Interviewer: The target is a thymidylate kinase-like domain-containing protein from unclassified Deltaproteobacteria: MSIQQNRESYPVIVIEGLDGVGKSTLTRKLTEAIGGVLLGTPPVFELEVLGFARKHFDDQPAVVRRAFYRFGNVVVSEQARALRVDRPVVIDRYWPSTVAFAVGNGESVEVTQWLGRYPDELLKPDLLILLTADERARLARHQGRGTDATVEEQRLERQKPIREKIVEVYLTFEPVVVDTSELNPEAVLEAVLGKLPKRV

The starting design is an 86-residue minibinder: MRGEDDFFALLREIFEALADFAEGDSDDLPDLDSEEDYEVFREFIRSNPDSERSDESIRKTFDRLREPLRQLAEALREVRRRRRRR

This is the structural model for those sequences.
């Protein structure tokens, strides 16, 4: 009992997945259920200043966008380090997404060195969840709600070979996979809650 | 708190300068090389949360934040150089 409470940080949980797998619904529900805080990468939804910057840089060439997202990964990592002292941290997209979209977009060979590896400056999460869904479930959920996906996300994720490559990159980080194809939002939440890390 | 507000203001200034450079409205690229910038970051770290981190550790982390910013600036410079050759 006493050993648990004062030396342990709260968990840092990263949620990854293609648009339409139920990620945004899960991240909100999970964060609420565990009394945590939700961060994004880049942290545009939590830091107004980076929301401004993302809007500007989404129209820039890929090399600039990747550099911006890499910077955002460092900011989110430092936020998570600070916040995890007080509460669980849920991160909606992190380093695995930065690598996955770079590979999916056909960016330089240098990116392949990053497969499955976190740079030393980035916090390694306690849990990485990859949400997946079959094509039918993904399309149904996409039509049943609006999308906030960027132009690049929409372009890359429309192409099946590229979607598959993005998922392959996610898998190099050895995530815990939760298939949402046959699960409603509450069942997805239950499945993820069952995966939460024990004491560290 | 002043430390947190000051850090976000610094980030805003940096990204506004990067945007101005990218659009050709400025020739200046921002960096995090000044001691004032470090002190803003240090106050951010110290203000929240309760931190065990030494000044050495904070400085190391700050240096690691500078590297991605430098890479972003270099990428912007290269993009603009290629456009101007037209």
């Amino acid at each position: 009992m006493s050993i648990q409470q004062n030396r342990e940080s709260y968990p840092v949980i990263v949620i990854e997945g293609l648009d339409g797998v139920g990620k945004s619904t899960l991240t909100r529900k999970l964060t609420e259920a565990i009394g945590g805080v939700l961060l994004g990468t880049p942290p545009v939804f939590e830091l107004e200043v980076l929301g401004f910057a993302r809007k500007h840089f989404d129209d820039q060439p890929a090399v600039v966008r990747r550099a911006f997202y890499r910077f955002g990964n460092v900011v989110v990592s430092e936020q998570a380090r600070a916040l995890r002292v007080d509460r669980p941290v849920v991160i909606d997209r992190y380093w695995p997404s930065t690598v996955a979209f770079a590979v999916g977009n056909g960016e330089s060979v240098e990116v392949t060195q990053w497969l499955g590896r976190y740079p030393d400056e980035l916090l390694k999460p306690d849990l990485l969840i990859l949400l997946t869904a079959d094509e039918r479930a993904r399309l149904a959920r996409h039509q049943g709600r609006g999308t906030d996906a960027t132009v690049e996300e929409q372009r890359l994720e429309r192409q099946k070979p590229i979607r598959e490559k993005i998922v392959e990159v996610y898998l190099t980080f050895e995530p815990v996979v939760v298939d949402t194809s046959e699960l409603n939002p509450e069942a997805v939440l239950e499945a993820v809650l069952g995966k939460l890390p024990k004491r560290v | 708190m002043r430390g947190e507000d000051d850090f976000f203001a610094l980030l805003r200034e940096i990204f506004e300068a990067l945007a101005d450079f990218a659009e050709g409205d400025s020739d200046d690229l921002p960096d995090l090389d000044s001691e004032e910038d470090y002190e803003v970051f240090r106050e951010f770290i110290r203000s929240n949360p309760d931190s065990e981190r030494s000044d050495e550790s904070i400085r190391k982390t700050f240096d690691r934040l500078r590297e991605p910013l430098r890479q972003l600036a270099e990428a912007l410079r290269e993009v603009r150089r290629r456009r101007r050759r037209r």

Where do they meet?

Designer: The binder's first and third helices cover a largely hydrophobic, helical surface that includes target Phe57, Val64, Phe68 and Phe71, with the polar His56 and Glu78 alongside. All structures and outcomes here are computed, without any lab measurement.

Interviewer: What would you anticipate from binder Leu11 to Gln, Leu72 to Met and Ala75 to Leu?

Designer: A predicted decline. Leu11, in helix 1, originally meets target Val49 and Phe71, while the other two, in helix 3, sit around target Val64. The variant cannot be placed reliably. Polar glutamine may suit that greasy surface poorly, but no substitution is isolated.

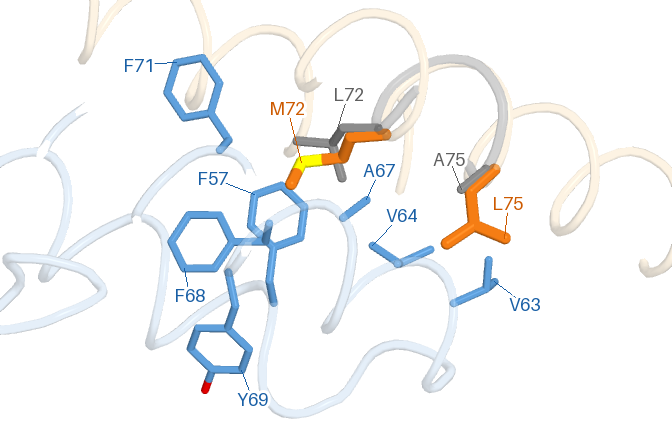
Leu72 to Met and Ala75 to Leu, overlaid on the earlier pose near target Val64 and Phe68, with old side chains gray, new ones orange and target residues blue. Only one of the repeated predictions is pictured each time, with dashes for its possible hydrogen bonds; a bond that most other predictions lack is treated as absent in the text.

Interviewer: How do Leu11 to Met, Phe15 to Leu and Thr61 to Ser alter the starting binder's recognition of the target?

Designer: Predicted recognition improves, and all three carry forward. Met11 only grazes target Phe71 and Val75. Leu15 keeps target Phe68 and trades Ala53, Phe57 and Phe71 for Leu50, while Ser61, in helix 3, lets go of target Glu78. Binder Phe8 and Phe41 now reach target Gln79 and Glu78, respectively, so smaller side chains may let the helices settle differently.

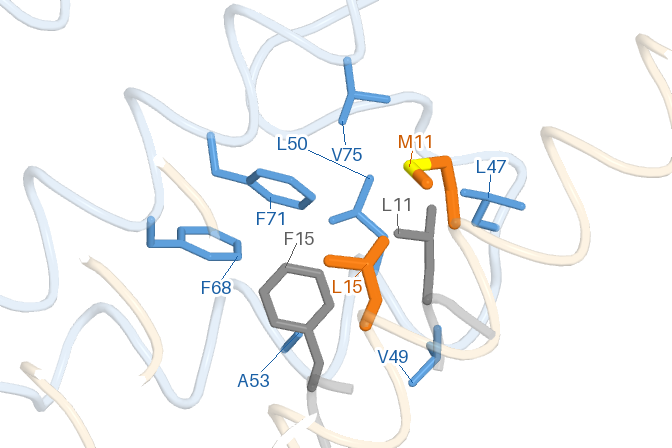
Phe15 to Leu and Leu11 to Met, with target Leu50, Phe68, Phe71 and Val75.

Interviewer: Does the Gly3 to Pro variant bind more tightly than the best design so far?

Designer: No, predicted binding is essentially unchanged, so glycine stays. Neither residue makes a lasting target contact from this loop.

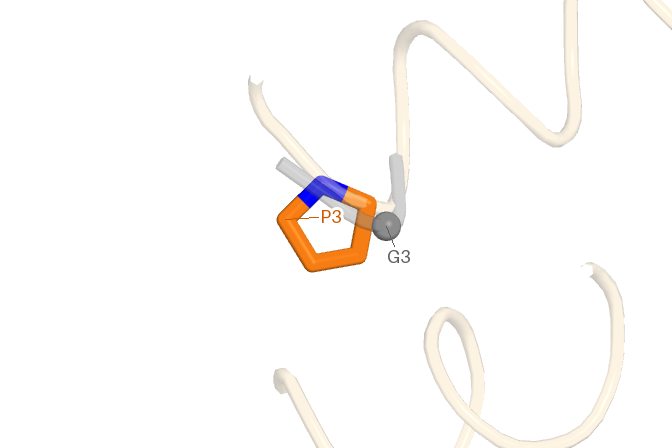
Gly3 to Pro, with the old binder overlaid on the new pose.

Interviewer: What would you expect from Phe8 to Glu with Ala19 to Ile, both in binder helix 1?

Designer: A predicted improvement, and both are kept. Position 8 moves from target Gln79 to Phe45, and position 19 from target Phe52 to Ala53 and His56. Isoleucine may fill space that alanine leaves empty, though glutamate could also contribute.

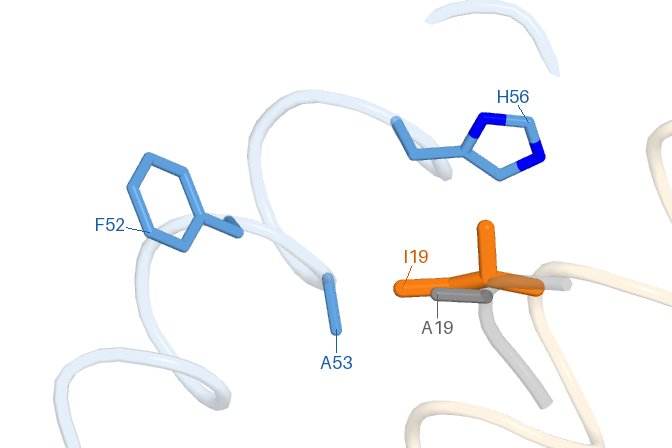
Ala19 to Ile, beside target Phe52, Ala53 and His56.

Interviewer: How do binder Glu8 to Ile and Phe41 to Asn affect recognition?

Designer: Modelled recognition worsens. Ile8 leaves target Phe45 for Leu47 and Gln79, and Asn41, in helix 2, loses the ring's contact with target Glu78. The binder shifts, gaining some contacts but parting its Ala22 from target His56. The new arrangement presumably fits less well.

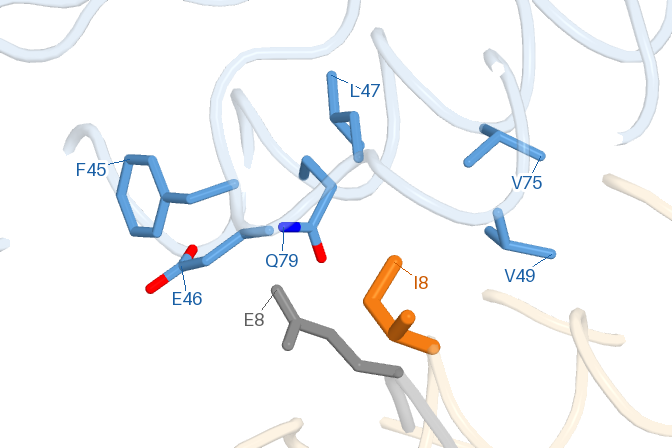
Glu8 to Ile, near target Phe45, Leu47 and Gln79.

Interviewer: Is binding tighter with Leu65 to Tyr and Ala75 to Pro, in binder helix 3?

Designer: No, it is predicted to be far weaker. Leu65 normally nestles against target Phe71, Val74 and Val75, and Ala75 against target Val64. No dependable pose emerges for the variant. Tyrosine could crowd the patch, and proline could disrupt the helix.

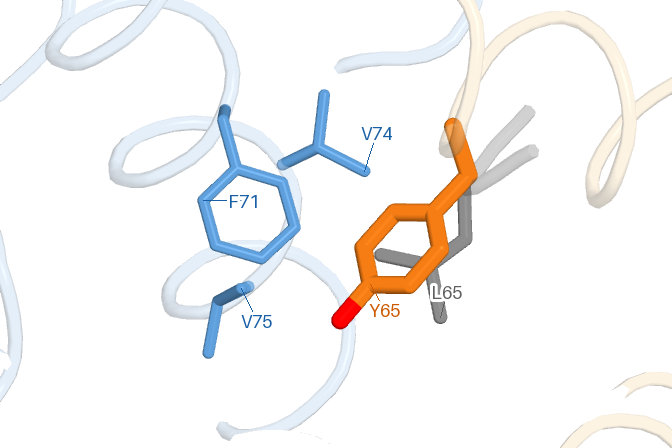
Leu65 to Tyr, with target Phe71, Val74 and Val75.

Interviewer: What do you anticipate from pairing binder Gly3 to Pro with Ala75 to Leu?

Designer: A computed improvement, and both carry forward. Pro3 stays clear of the target, while position 75 moves from target Val64 to Val63. Binder Ser61 also gains a hydrogen bond to target Glu78. Since proline alone does little in the earlier design, leucine's longer hydrophobic reach is the likelier cause.

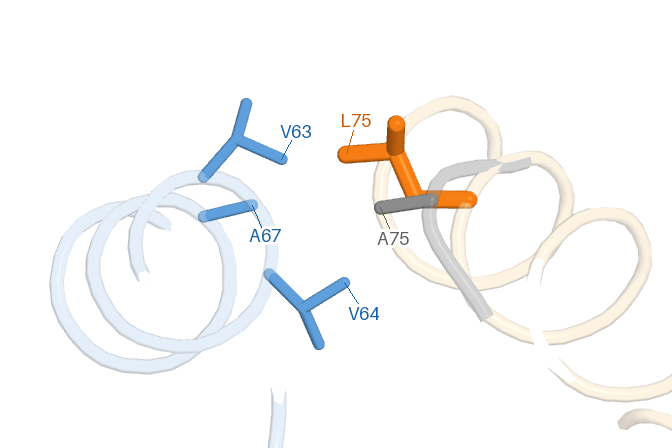
Ala75 to Leu, beside target Val63, Val64 and Ala67.

Interviewer: How does recognition respond to binder Leu15 to Tyr, Phe41 to Arg and Arg64 to Gln?

Designer: It worsens sharply in the prediction. Beforehand, Leu15 touches target Phe68, Phe41 touches target Glu78, and Arg64, in helix 3, forms a salt bridge with that glutamate. Glutamine lacks the charge for this, but the variant's placement is too uncertain to apportion blame.

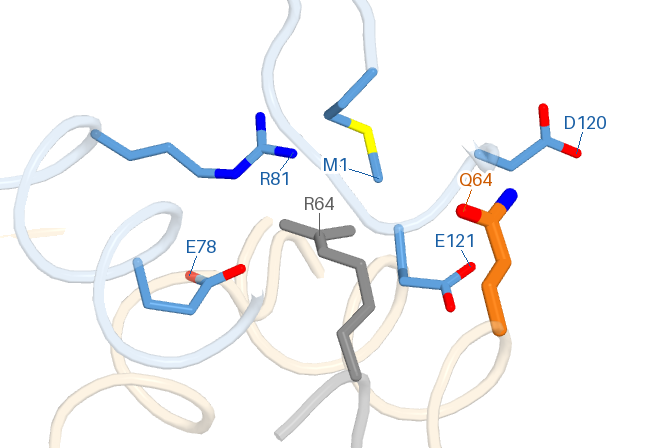
Arg64 to Gln, overlaid on the earlier pose near target Glu78, Arg81 and Glu121.

Interviewer: Does the Pro68 to Ala variant bind more tightly?

Designer: No, modelled binding is weaker. Both residues rest on target Phe71 and Val74 from helix 3, but binder Ile14 loses target Phe71. Proline may shape the helix in a way that supports nearby packing.

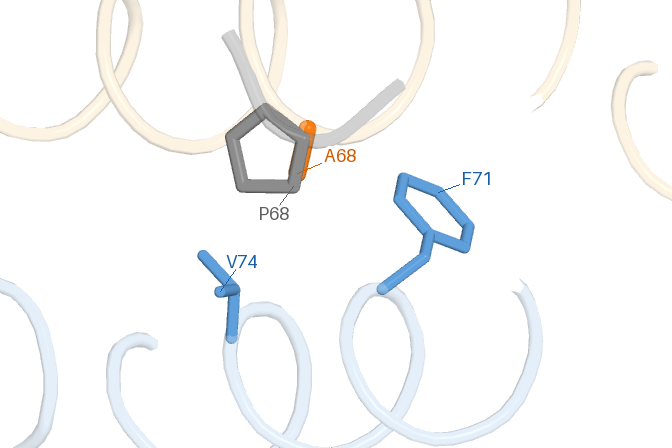
Pro68 to Ala, against target Phe71 and Val74.

Interviewer: What would you expect from binder Glu8 to Asp with Leu69 to His?

Designer: A predicted decline. Position 8 still touches target Phe45, position 69 in helix 3 still touches target Phe71, and binder Arg12 even gains a salt bridge to target Glu46. The contacts leave the decline unexplained, though polar histidine may suit its site less well.

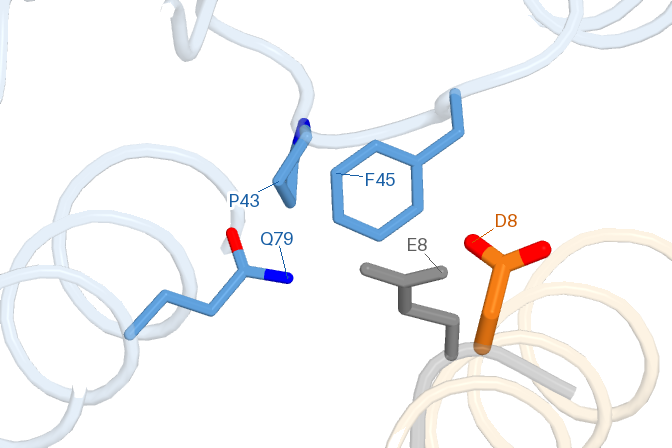
Glu8 to Asp, near target Pro43, Phe45 and Gln79.

Interviewer: How do binder Asn48 to Ala and Leu75 to Trp alter recognition?

Designer: Predicted recognition becomes much worse. Asn48, in a loop, hydrogen-bonds to the backbone of target Ala82 and touches Val85 and Asp86; alanine keeps only Val85. Trp75 covers target Val63 and Val64, but binder Ser61 loses its bond to target Glu78. Lost hydrogen bonds or tryptophan's bulk could be responsible.

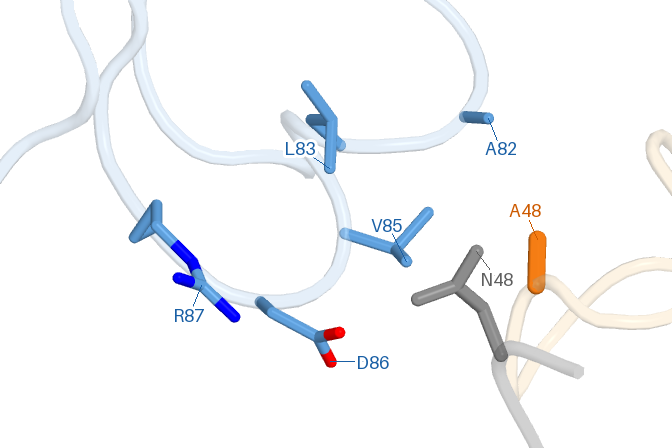
Asn48 to Ala, with target Ala82, Val85 and Asp86.

Interviewer: Does Arg64 to Glu alone make the binder hold more tightly?

Designer: No, computed binding is far weaker. Contact with target Glu121 remains, but the salt bridge to target Glu78 gives way to two neighbouring negative charges. Attraction probably turns into repulsion.

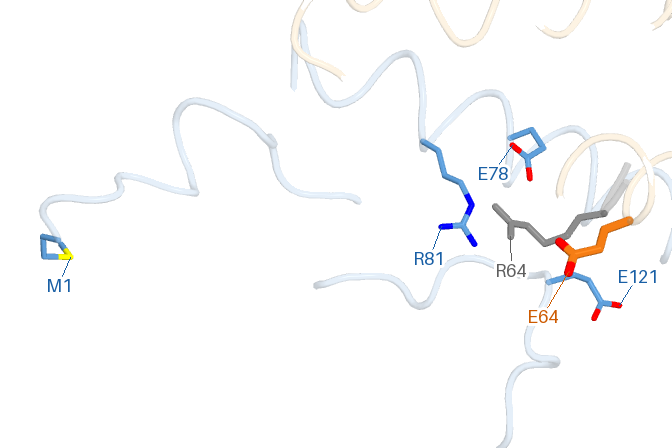
Arg64 to Glu, near target Glu78, Arg81 and Glu121.

Interviewer: What outcome do you anticipate for binder Glu52 to Pro with Leu69 to Met?

Designer: A modelled decline. Loop position 52 has no stable target contact either way, and methionine meets target Phe71 just as leucine does. The contacts offer no explanation.

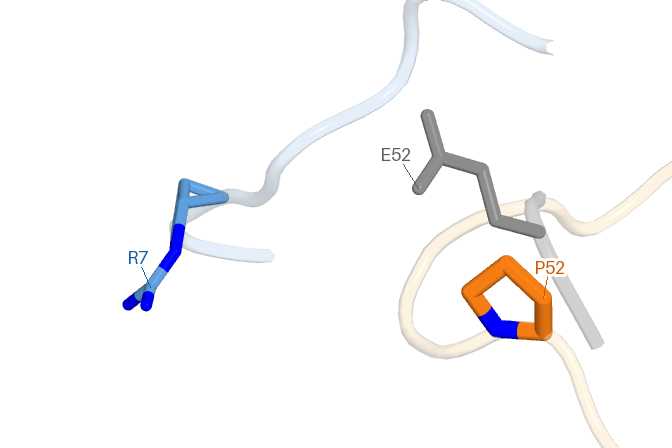
Glu52 to Pro, with target Arg7.

Interviewer: How does Glu16 to Lys, in binder helix 1, change recognition?

Designer: Predicted recognition is about the same, so glutamate stays. It only brushes target Val49, and lysine finds no consistent partner, suggesting that charge matters little here.

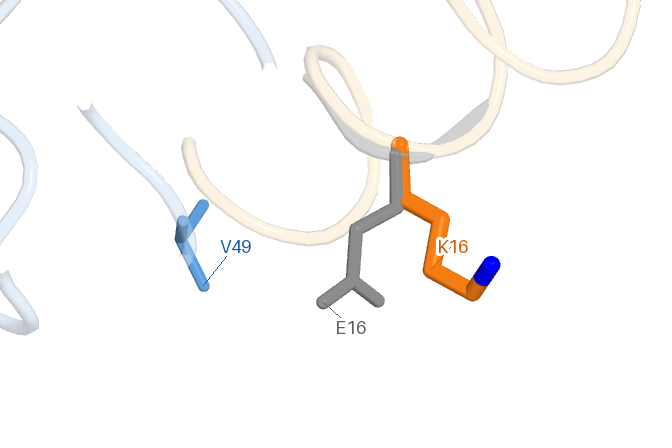
Glu16 to Lys, near target Val49.

Interviewer: Does a variant with Glu16 to Arg and Arg64 to Met bind more tightly?

Designer: No, binding is expected to be much weaker. Position 16 still skims target Val49. Met64 keeps target Glu121, but target Glu78 loses both that position's salt bridge and the hydrogen bond from binder Ser61. These losses are the likelier cause, and a new bridge from binder Arg53 to the same glutamate apparently cannot compensate.

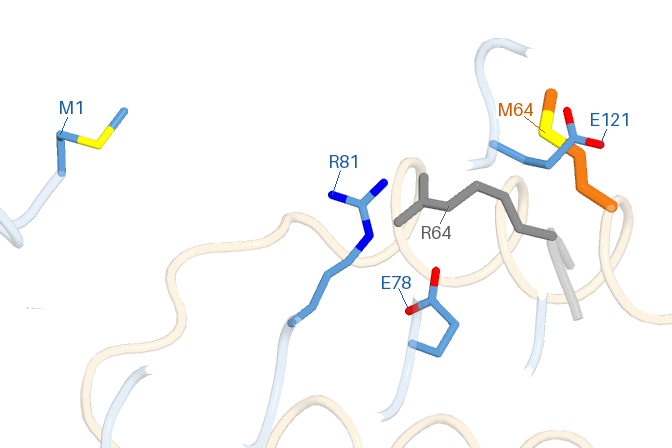
Arg64 to Met, beside target Glu78, Arg81 and Glu121.

Interviewer: What would you anticipate from Phe44 to Arg, in binder helix 2?

Designer: A large predicted improvement, and it is kept. Phenylalanine lies against target Gln79, Ala82 and Leu83, whereas arginine has no lasting contact. Binder Phe41 releases target Glu78, which binder Phe7 now meets. Binder Glu8 hydrogen-bonds to target Gln79, and binder Arg2 reaches target Val37. The benefit seems indirect: freeing helix 2 may let helix 1 sit better.

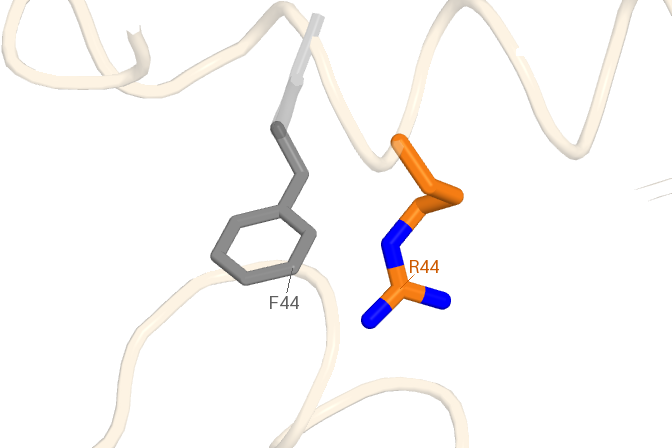
Phe44 to Arg, with the old binder overlaid on the new pose.

Interviewer: How does binder Pro68 to Ala alter recognition in this new background?

Designer: Predicted recognition worsens greatly. Proline sits on target Phe71 and Val74, and with alanine the binder has no trustworthy placement. That again suggests a role in shaping helix 3.

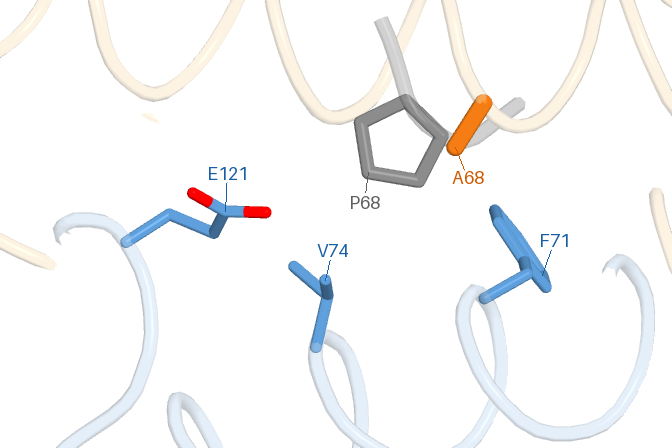
Pro68 to Ala, with target Phe71, Val74 and Glu121.

Interviewer: Is binding tighter with binder Ser47 to Leu and Leu76 to Val?

Designer: No, it is predicted to be weaker. Position 47, in helix 2, has no steady partner either way. Leu76, in helix 3, presses against target Phe57 and Val64, which the shorter valine scarcely reaches. Binder Met11 and Arg12 also lose target Phe45. Looser packing is a plausible cause, though neither substitution is isolated.

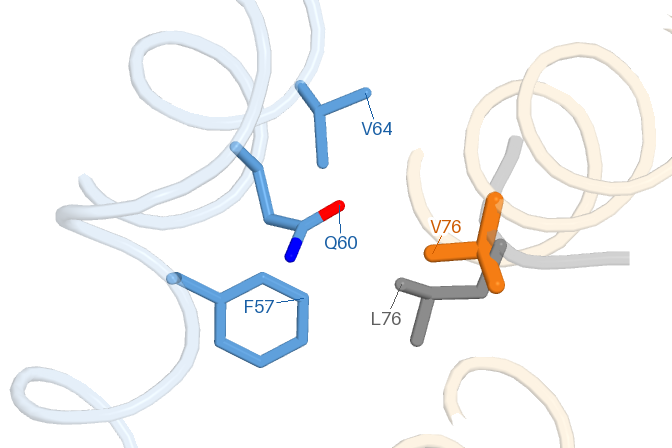
Leu76 to Val, near target Phe57, Gln60 and Val64.

Interviewer: Which design is best overall?

Designer: The one combining Gly3 to Pro, Phe8 to Glu, Leu11 to Met, Phe15 to Leu, Ala19 to Ile, Phe44 to Arg, Thr61 to Ser and Ala75 to Leu. It is predicted to be far better than the start, with a confidently modelled interface.

Its sequence is: MRPEDDFEALMREILEALIDFAEGDSDDLPDLDSEEDYEVFRERIRSNPDSERSDESIRKSFDRLREPLRQLAELLREVRRRRRRR

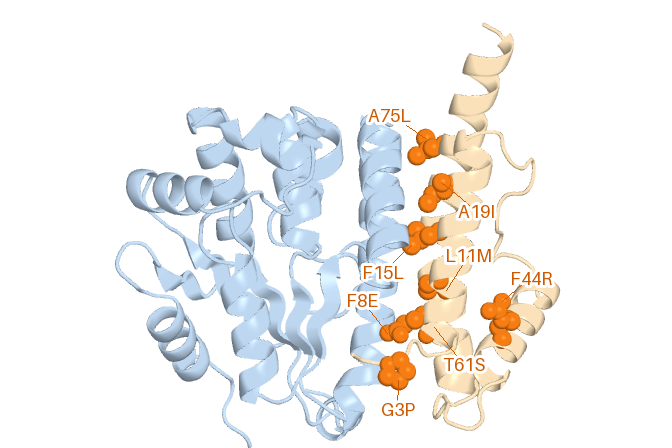
The whole final complex, with the target pale blue, the binder pale orange and side chains that differ from the start as orange spheres.

Interviewer: What does this target want from a binder?

Designer: The predictions favor two helices presenting mostly aliphatic side chains to its aromatic surface. In binder helix 1, Met11, Ile14, Leu15 and Ile19 together cover target Phe45, Ala53, Phe68, Phe71 and Val75. In helix 3, leucines 65, 69, 72, 75 and 76 cover the patch around target Phe57, Val64 and Phe71, and proline is preferred to alanine at 68.

At the polar edge, they favor a positive charge at binder position 64 and a small hydroxyl at 61, both facing target Glu78, with binder Glu8 hydrogen-bonding to target Gln79. Arginine beats phenylalanine at binder position 44 despite touching less, so more contact is not always better.

They argue most clearly against reversing the charge of binder Arg64 or replacing Pro68 with alanine. More tentatively, because these substitutions come in combinations, they discourage a neutral residue at binder position 64, polar residues at 11 or 69, tyrosine at 15 or 65, proline or tryptophan at 75, and shortening Asn48 or Leu76.